The target was the MepB protein from Erysipelothrix.

Target sequence: MSEGIKLLCEEDISVDVISKDPFNKAYAGMNVLIANQFEFVFREGRSTPKKLGHFVTLWQKDSQGLKNIPYHQSDMKDGLIIYISDERDPGFFVVHIRDMDQFKILQSEHVPGKMGFRVYHPSILLTSSQAQKTQTKMKPYFISISDPNFKKRILSYCGA

Starting binder sequence: MSFDEVSKDKKEELLILIDELVYDPDITEKERINILKRIGKILENMSDEEIKEAFKEVREFFGQ

In silico complex, binder last:
């Protein structure tokens, strides 16, 4: 069981795995049903030594099964949830589909989309202007497991 | 830490580094060079058999 899914369950949030993603396995790729209501794309961010932040892949095959392509905005029902393992402050980025356009991750008519991207825990001290902009944009969507209102905030963001 | 656990950590790091090179459109040239250097360092410390096994996993992981 994914560590992120286990933590959600420990916080009394019902999570059902709808399907596993064979192409994003290293990032625990799944579609999940949260609280029997919200269908989210699930990922666990991965880190490597000597590089700040967590990397996530989000790609699929085209209709012919030949090319690796980004997710399209129509491929995601309620949003994206990313587990961030952090020694001091583990938590989740929860981004509802209505808020996704600012990140330019999902493909649409005017946005090519991304098959992989890096996210940054709000507490990381960054020197790169691009990384700082990314961190700042995503910071409002981070919910620490230690938040006294964790379950309430997770469910609120899922329904945003 | 057992030998199998160390080898698994190297393989996982290698897979994530390759994913970043292949899929991150925002990667800078400096970051690409640093990742390539790190990949080289990981491979340098692996036996031929470990490298063959890791490349099987990389290929299988990317759906090939």
């Amino acid at each position: 069981m994914s560590e992120g899914i286990k933590l959600l369950c420990e916080e009394d949030i019902s999570v059902d795995v709808i399907s596993k993603d064979p192409f994003n396995k290293a990032y625990a790729g799944m579609n999940v049903l949260i609280a029997n209501q919200f269908e989210f794309v699930f990922r666990e961010g991965r880190s490597t030594p000597k590089k700040l932040g967590h990397f996530v892949t989000l790609w699929q095959k085209d209709s012919q099964g030949l090319k690796n392509i980004p997710y399209h905005q129509s491929d995601m029902k309620d949003g994206l949830i990313i587990y961030i393992s952090d020694e001091r402050d583990p938590g989740f980025f929860v981004v509802h589909i209505r808020d996704m356009d600012q990140f330019k991750i999902l493909q649409s008519e005017h946005v090519p989309g991304k098959m992989g991207f890096r996210v940054y825990h709000p507490s990381i001290l960054l020197t790169s202007s691009q990384a700082q902009k990314t961190q700042t944009k995503m910071k409002p969507y981070f919910i620490s497991i230690s938040d006294p209102n964790f379950k309430k905030r997770i469910l609120s963001y899922c329904g945003a | 830490m057992s030998f199998d656990e160390v080898s698994k950590d190297k393989k996982e790091e290698l897979l994530i580094l390759i994913d970043e090179l292949v899929y991150d459109p925002d990667i800078t040239e400096k970051e690409r060079i640093n990742i390539l250097k790190r990949i080289g360092k990981i491979l340098e410390n692996m036996s031929d058999e470990e490298i063959k096994e890791a490349f099987k996993e990389v290929r299988e992981f990317f759906g090939q």

Nothing was measured in the lab: every structure was computed, and every effect was judged from the predicted interface.

## Variant 1

L17Q + D19N + E20D + E31D changed binder residues that touched the target's T48 (L17), Y27, F55 and T57 (D19), K51, F55 and R118 (E20), and K51 (E31). Introducing them sharply lowered predicted affinity. No reliable complex emerged, so no single substitution could be blamed.

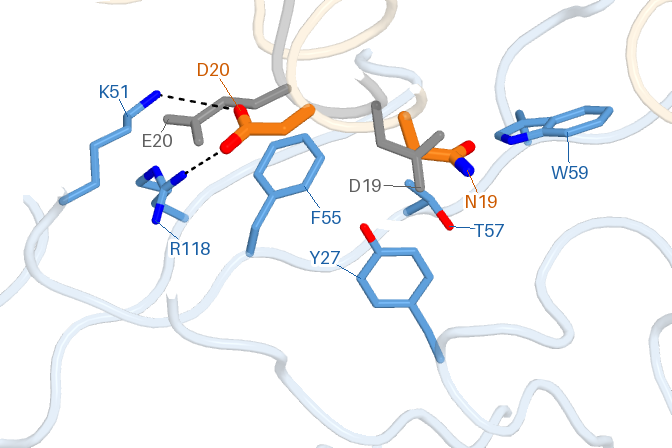
Binder E20D and D19N near target Y27, K51, F55 and R118, with old side chains gray, new ones orange and target residues blue. Only one of the repeated predictions is pictured each time, with dashes for its possible hydrogen bonds; the text follows the consensus of the predictions, so the two can differ.

## Variant 2

Next came D19S + I27L + E60R + F61V. Binder D19 had hydrogen-bonded to target Y27, F61 had grazed target F23 and A26, and I27 and E60 had lacked lasting contacts. This mutant looked like a predicted improvement and became the baseline.

The binder shifted. Its S19 rested against target Y27, L27 reached target K51, R60 hydrogen-bonded to the target's P22 backbone, and V61 met target W59 while bonding through its backbone to N68. Engaging the binder's third helix may have helped, although no substitution was isolated.

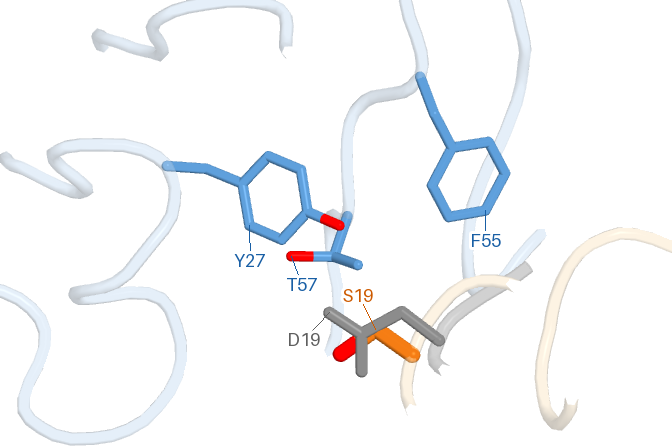
Binder D19S beside target Y27, F55 and T57.

## Variant 3

In Y23L + V61Y, both original binder residues had touched target W59 and hydrogen-bonded to N68; Y23 had also covered target M115. The modeled complex suggested looser binding than the baseline's. Binder Y61 added target P22 and F23, but L23 traded target W59 and N68 for F55 and T57, perhaps a poor exchange.

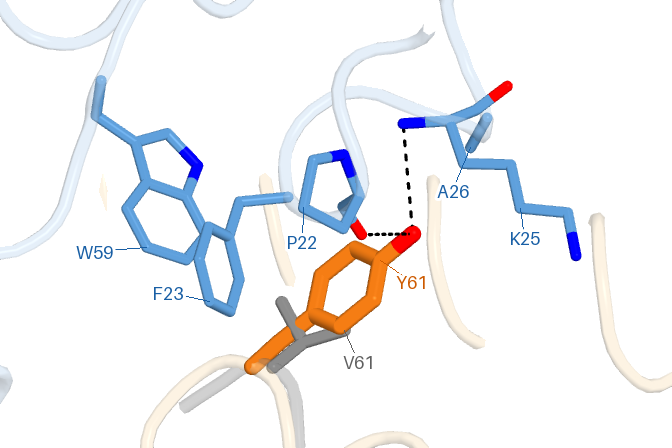
Binder V61Y with target P22, F23 and W59.

## Variant 4

E20D + D24Y altered binder carboxylates that both lay against target F55 and formed salt bridges with R118. Predicted affinity fell steeply. The binder found no dependable placement, plausibly because bulky, neutral tyrosine could not replace aspartate beside the target's arginine.

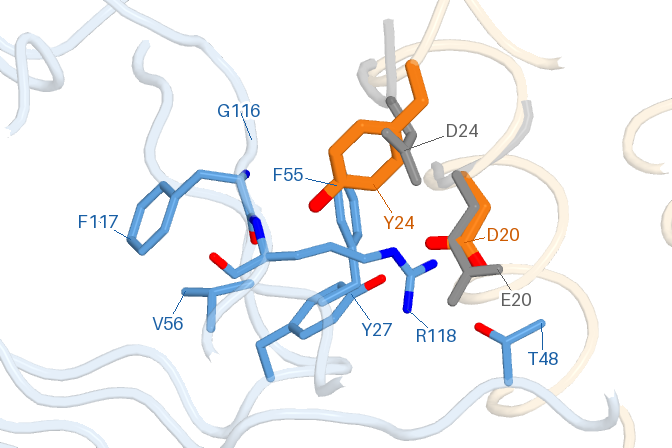
Binder E20D and D24Y, overlaid on the earlier pose, near target T48, F55 and R118.

## Variant 5

E12A + I16F replaced binder E12, which touched target A26, and I16, which nestled against target A26, Y27 and R46. Introducing the pair greatly lowered computed affinity. Neither new residue held target A26, although F16 kept Y27 and R46. The rigid ring may have fitted this patch poorly.

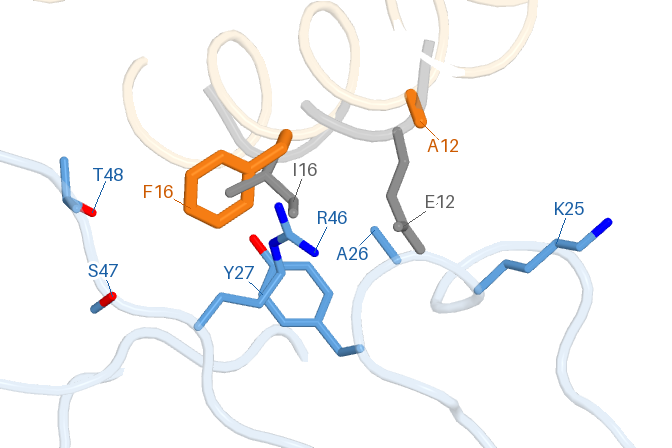
Binder I16F and E12A near target A26, Y27 and R46.

## Variant 6

I16L + Y23N changed the binder's contacts with target A26, Y27 and R46 (I16) and W59, N68 and M115 (Y23). The mutant looked like a step backward in the prediction. The pose moved: binder L16 left target A26, N23 left target W59 and N68, and D24 lost its salt bridge to target R118. New contacts with target K114 apparently did not compensate.

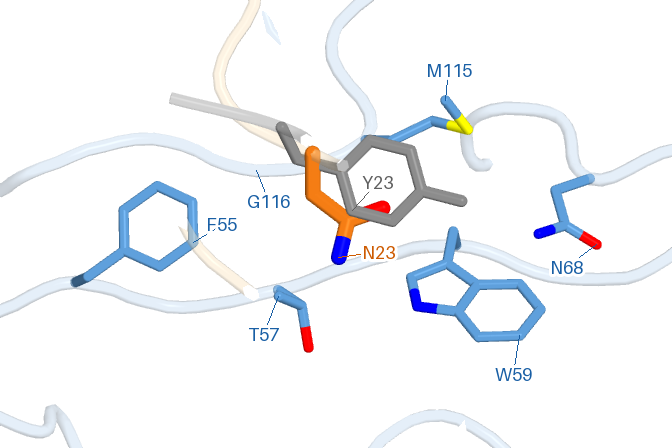
Binder Y23N with target F55, W59, N68 and M115.

## Variant 7

In E20M + E57Q, binder E20 had hydrogen-bonded to target T48 and paired with R118, while E57 had no consistent partner. The model suggested much looser binding. Binder M20 still lay against target T48 and F55 but made neither polar bond, and Q57 stayed unengaged. Losing the carboxylate was the likeliest cause.

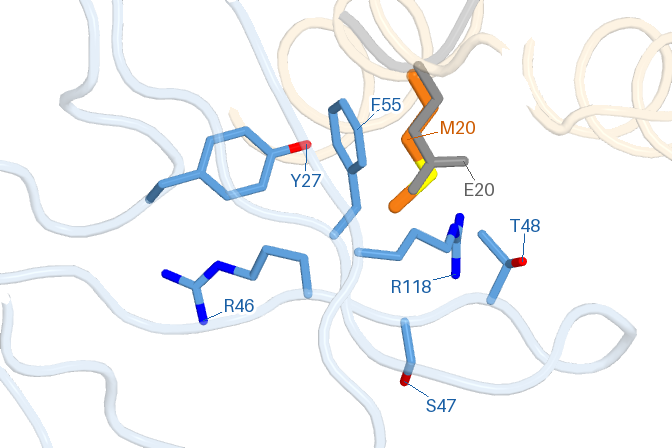
Binder E20M among target R46, T48, F55 and R118.

## Variant 8

S19V + Y23I replaced binder S19, beside target Y27, and Y23, against target W59, N68 and M115. Predicted affinity was roughly maintained, and the baseline stayed. Both new residues touched target W59, and binder I23 also covered target F55 and M115. Hydrophobic contact may have offset the missing hydrogen bond to target N68.

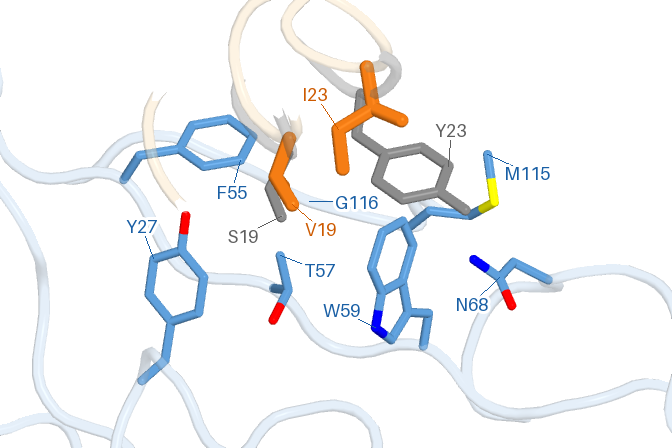
Binder Y23I and S19V near target Y27, F55, W59 and M115.

## Variant 9

E20G + E31R removed the binder's salt bridges to target R118 and K51, respectively. Introducing them lowered predicted affinity drastically, leaving no trustworthy complex. Glycine offers no side chain and can destabilize a helix, while arginine could repel the target's lysine; either might have contributed.

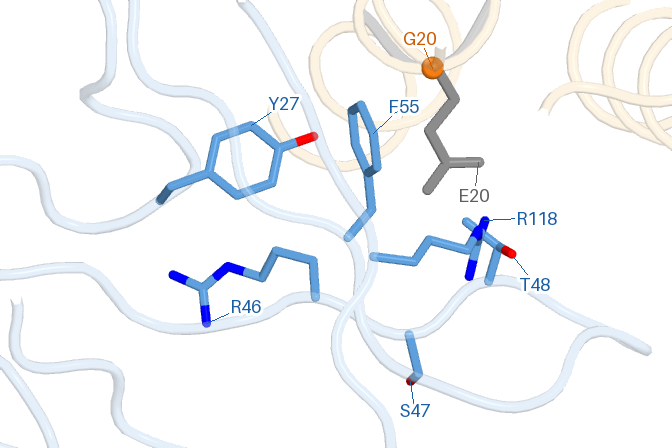
Binder E20G near target T48, F55 and R118.

## Variant 10

L15M + Y23W changed binder L15, which only brushed target A26, and Y23, which met target W59, N68 and M115. In the model, this mutant looked like a wash and was not kept. Binder M15 remained peripheral, while W23 touched the tyrosine's partners plus target T57, suggesting room for a larger aromatic ring.

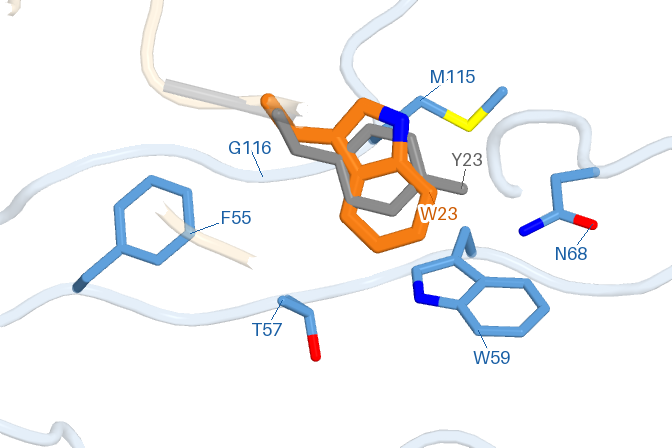
Binder Y23W with target T57, W59, N68 and M115.

## Variant 11

In I16V + E20R + R38E + Q64N, binder I16 had contacted target A26, Y27 and R46, and E20 had paired with target R118. Binder R38 and Q64 had merely skimmed target P49 and L66. Modeling suggested far looser binding, with no settled arrangement. Reversing the charge facing target R118 was a plausible, though unisolated, cause.

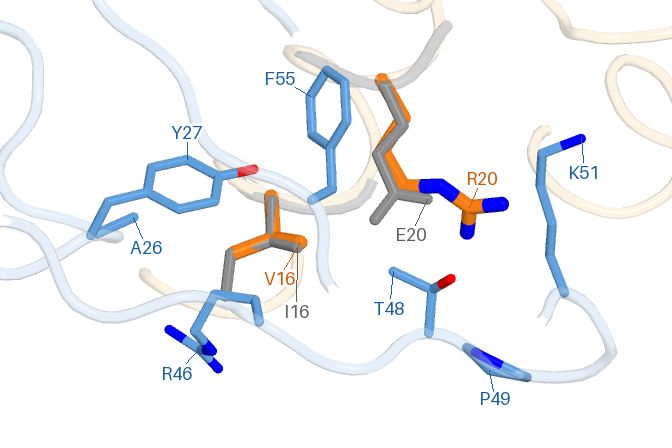
Binder E20R and I16V near target A26, Y27, R46 and T48.

## Variant 12

E20D + E57M shortened the binder's acid at target T48, F55 and R118 and replaced the unengaged E57. Computed affinity held about level, so the baseline stood. Binder D20 preserved the hydrogen bond and salt bridge, while M57 found no partner. Charge seemed to matter more than length, suggesting that variants 1 and 4 suffered from their other substitutions or the combinations.

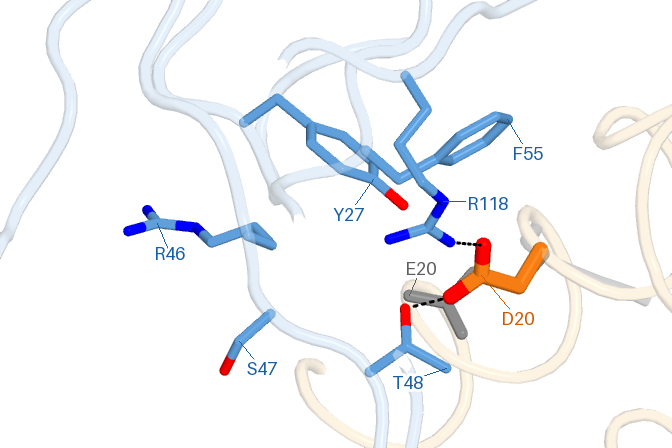
Binder E20D beside target T48, F55 and R118.

## Variant 13

I16L + E31D altered binder I16, against target A26, Y27 and R46, and E31, paired with target K51. Introducing them lowered predicted affinity. Binder D31 kept its salt bridge, but L16 lost target R46 and E12 slipped off target A26. As in variant 6, leucine may have matched this surface less well than isoleucine.

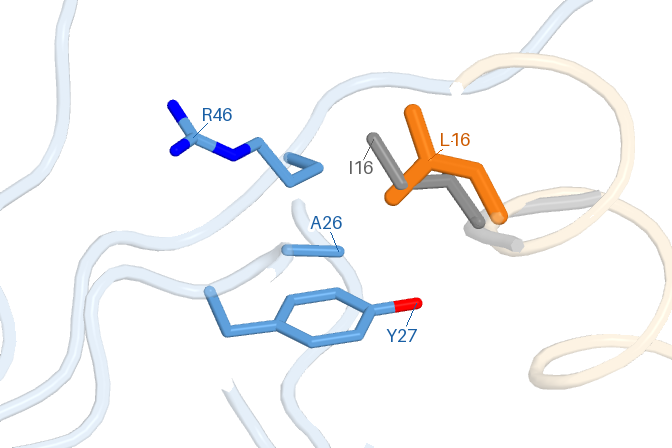
Binder I16L with target A26, Y27 and R46.

## Variant 14

K11L + E12K replaced binder K11, which had no regular target contact, and E12, which touched target A26. The mutant looked like a computed improvement and became the baseline. Binder L11 remained uninvolved, and K12 kept target A26 while bringing positive charge near target R46. These contacts did not explain the gain.

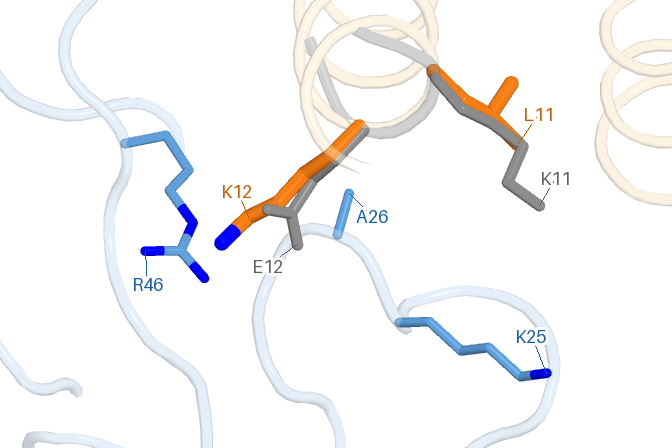
Binder E12K and K11L near target K25, A26 and R46.

## Variant 15

I16V + Y23E + E31D + G63V changed binder residues at the target's A26, Y27 and R46 (I16), W59, N68 and M115 (Y23), K51 (E31) and K61 (G63). The modeled complex suggested much looser binding. Binder V16 lost target A26, V63 lost the backbone hydrogen bond to target K61, and E23 put a charge against target F55, W59 and M115. Each could have been costly; binder D31 retained its salt bridge.

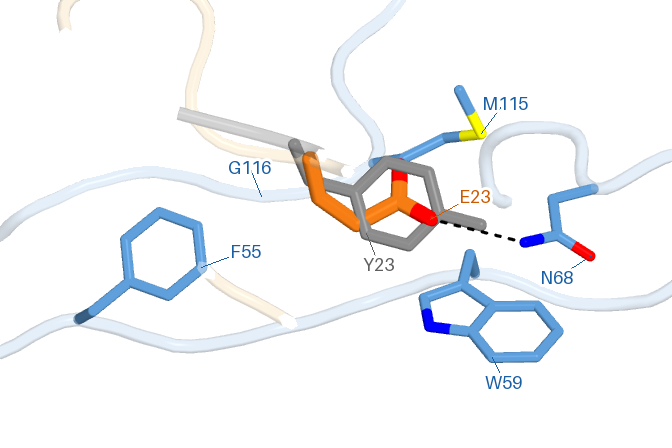
Binder Y23E among target F55, W59 and M115.

## Variant 16

In Y23R + D24A + D26F + V61I, binder Y23 and V61 had engaged target W59 and N68, D24 had paired with target R118, and D26 had lightly touched target K51. Predicted affinity dropped severely, and no credible complex formed. Placing a charge on the hydrophobic patch and removing an acid beside target R118 were both plausible causes.

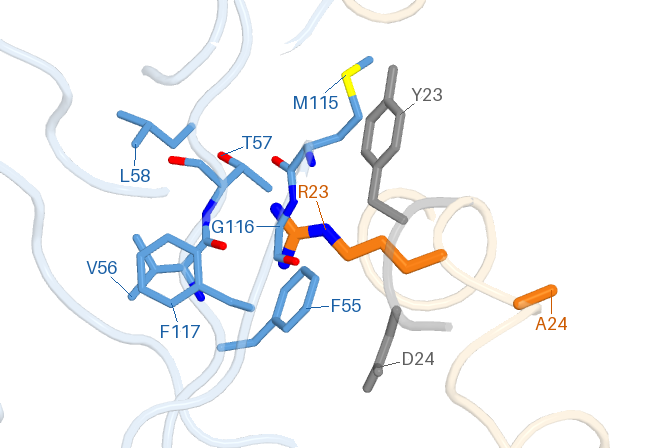
Binder Y23R and D24A, overlaid on the earlier pose, near target F55, T57 and M115.

## The resulting design

Variant 14 was the best overall, carrying K11L + E12K + D19S + I27L + E60R + F61V. Its modeled interface was confident, and its predicted binding was far better than the starting design's.

Final binder sequence: MSFDEVSKDKLKELLILISELVYDPDLTEKERINILKRIGKILENMSDEEIKEAFKEVRRVFGQ

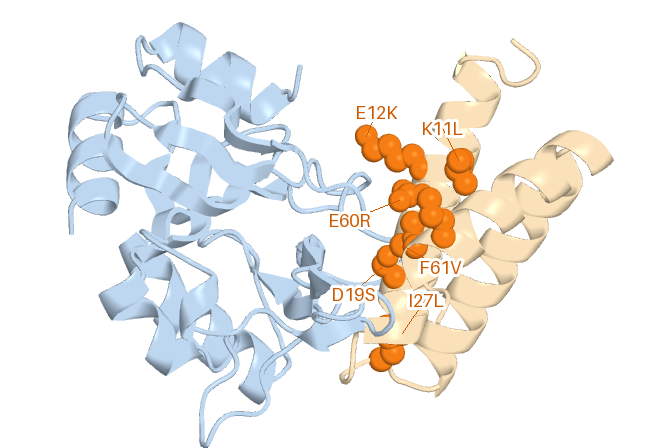
The whole final complex, with the target pale blue, the binder pale orange and side chains that differ from the start as orange spheres.

## What the predictions favored

The predictions favored acids facing the target's basic residues: glutamate or aspartate at binder position 20, bonded to target T48 and R118, with binder D24 also at target R118 and E31 at target K51. They favored isoleucine at binder position 16, against target A26, Y27 and R46, and a sizeable uncharged side chain at position 23 that reached target W59 and M115. Tyrosine served there, as did tryptophan or isoleucine alongside their accompanying substitutions.

Binder S19, L27, R60 and V61 were favored as a group, as were L11 and K12, and binder G63 supplied a backbone hydrogen bond to target K61. Since substitutions always came in combination, individual roles remained inferences. With that caution, the predictions argued against removing the negative charge at binder positions 20, 24 or 31, replacing I16, or giving position 23 a charge or a side chain that lost touch with target W59.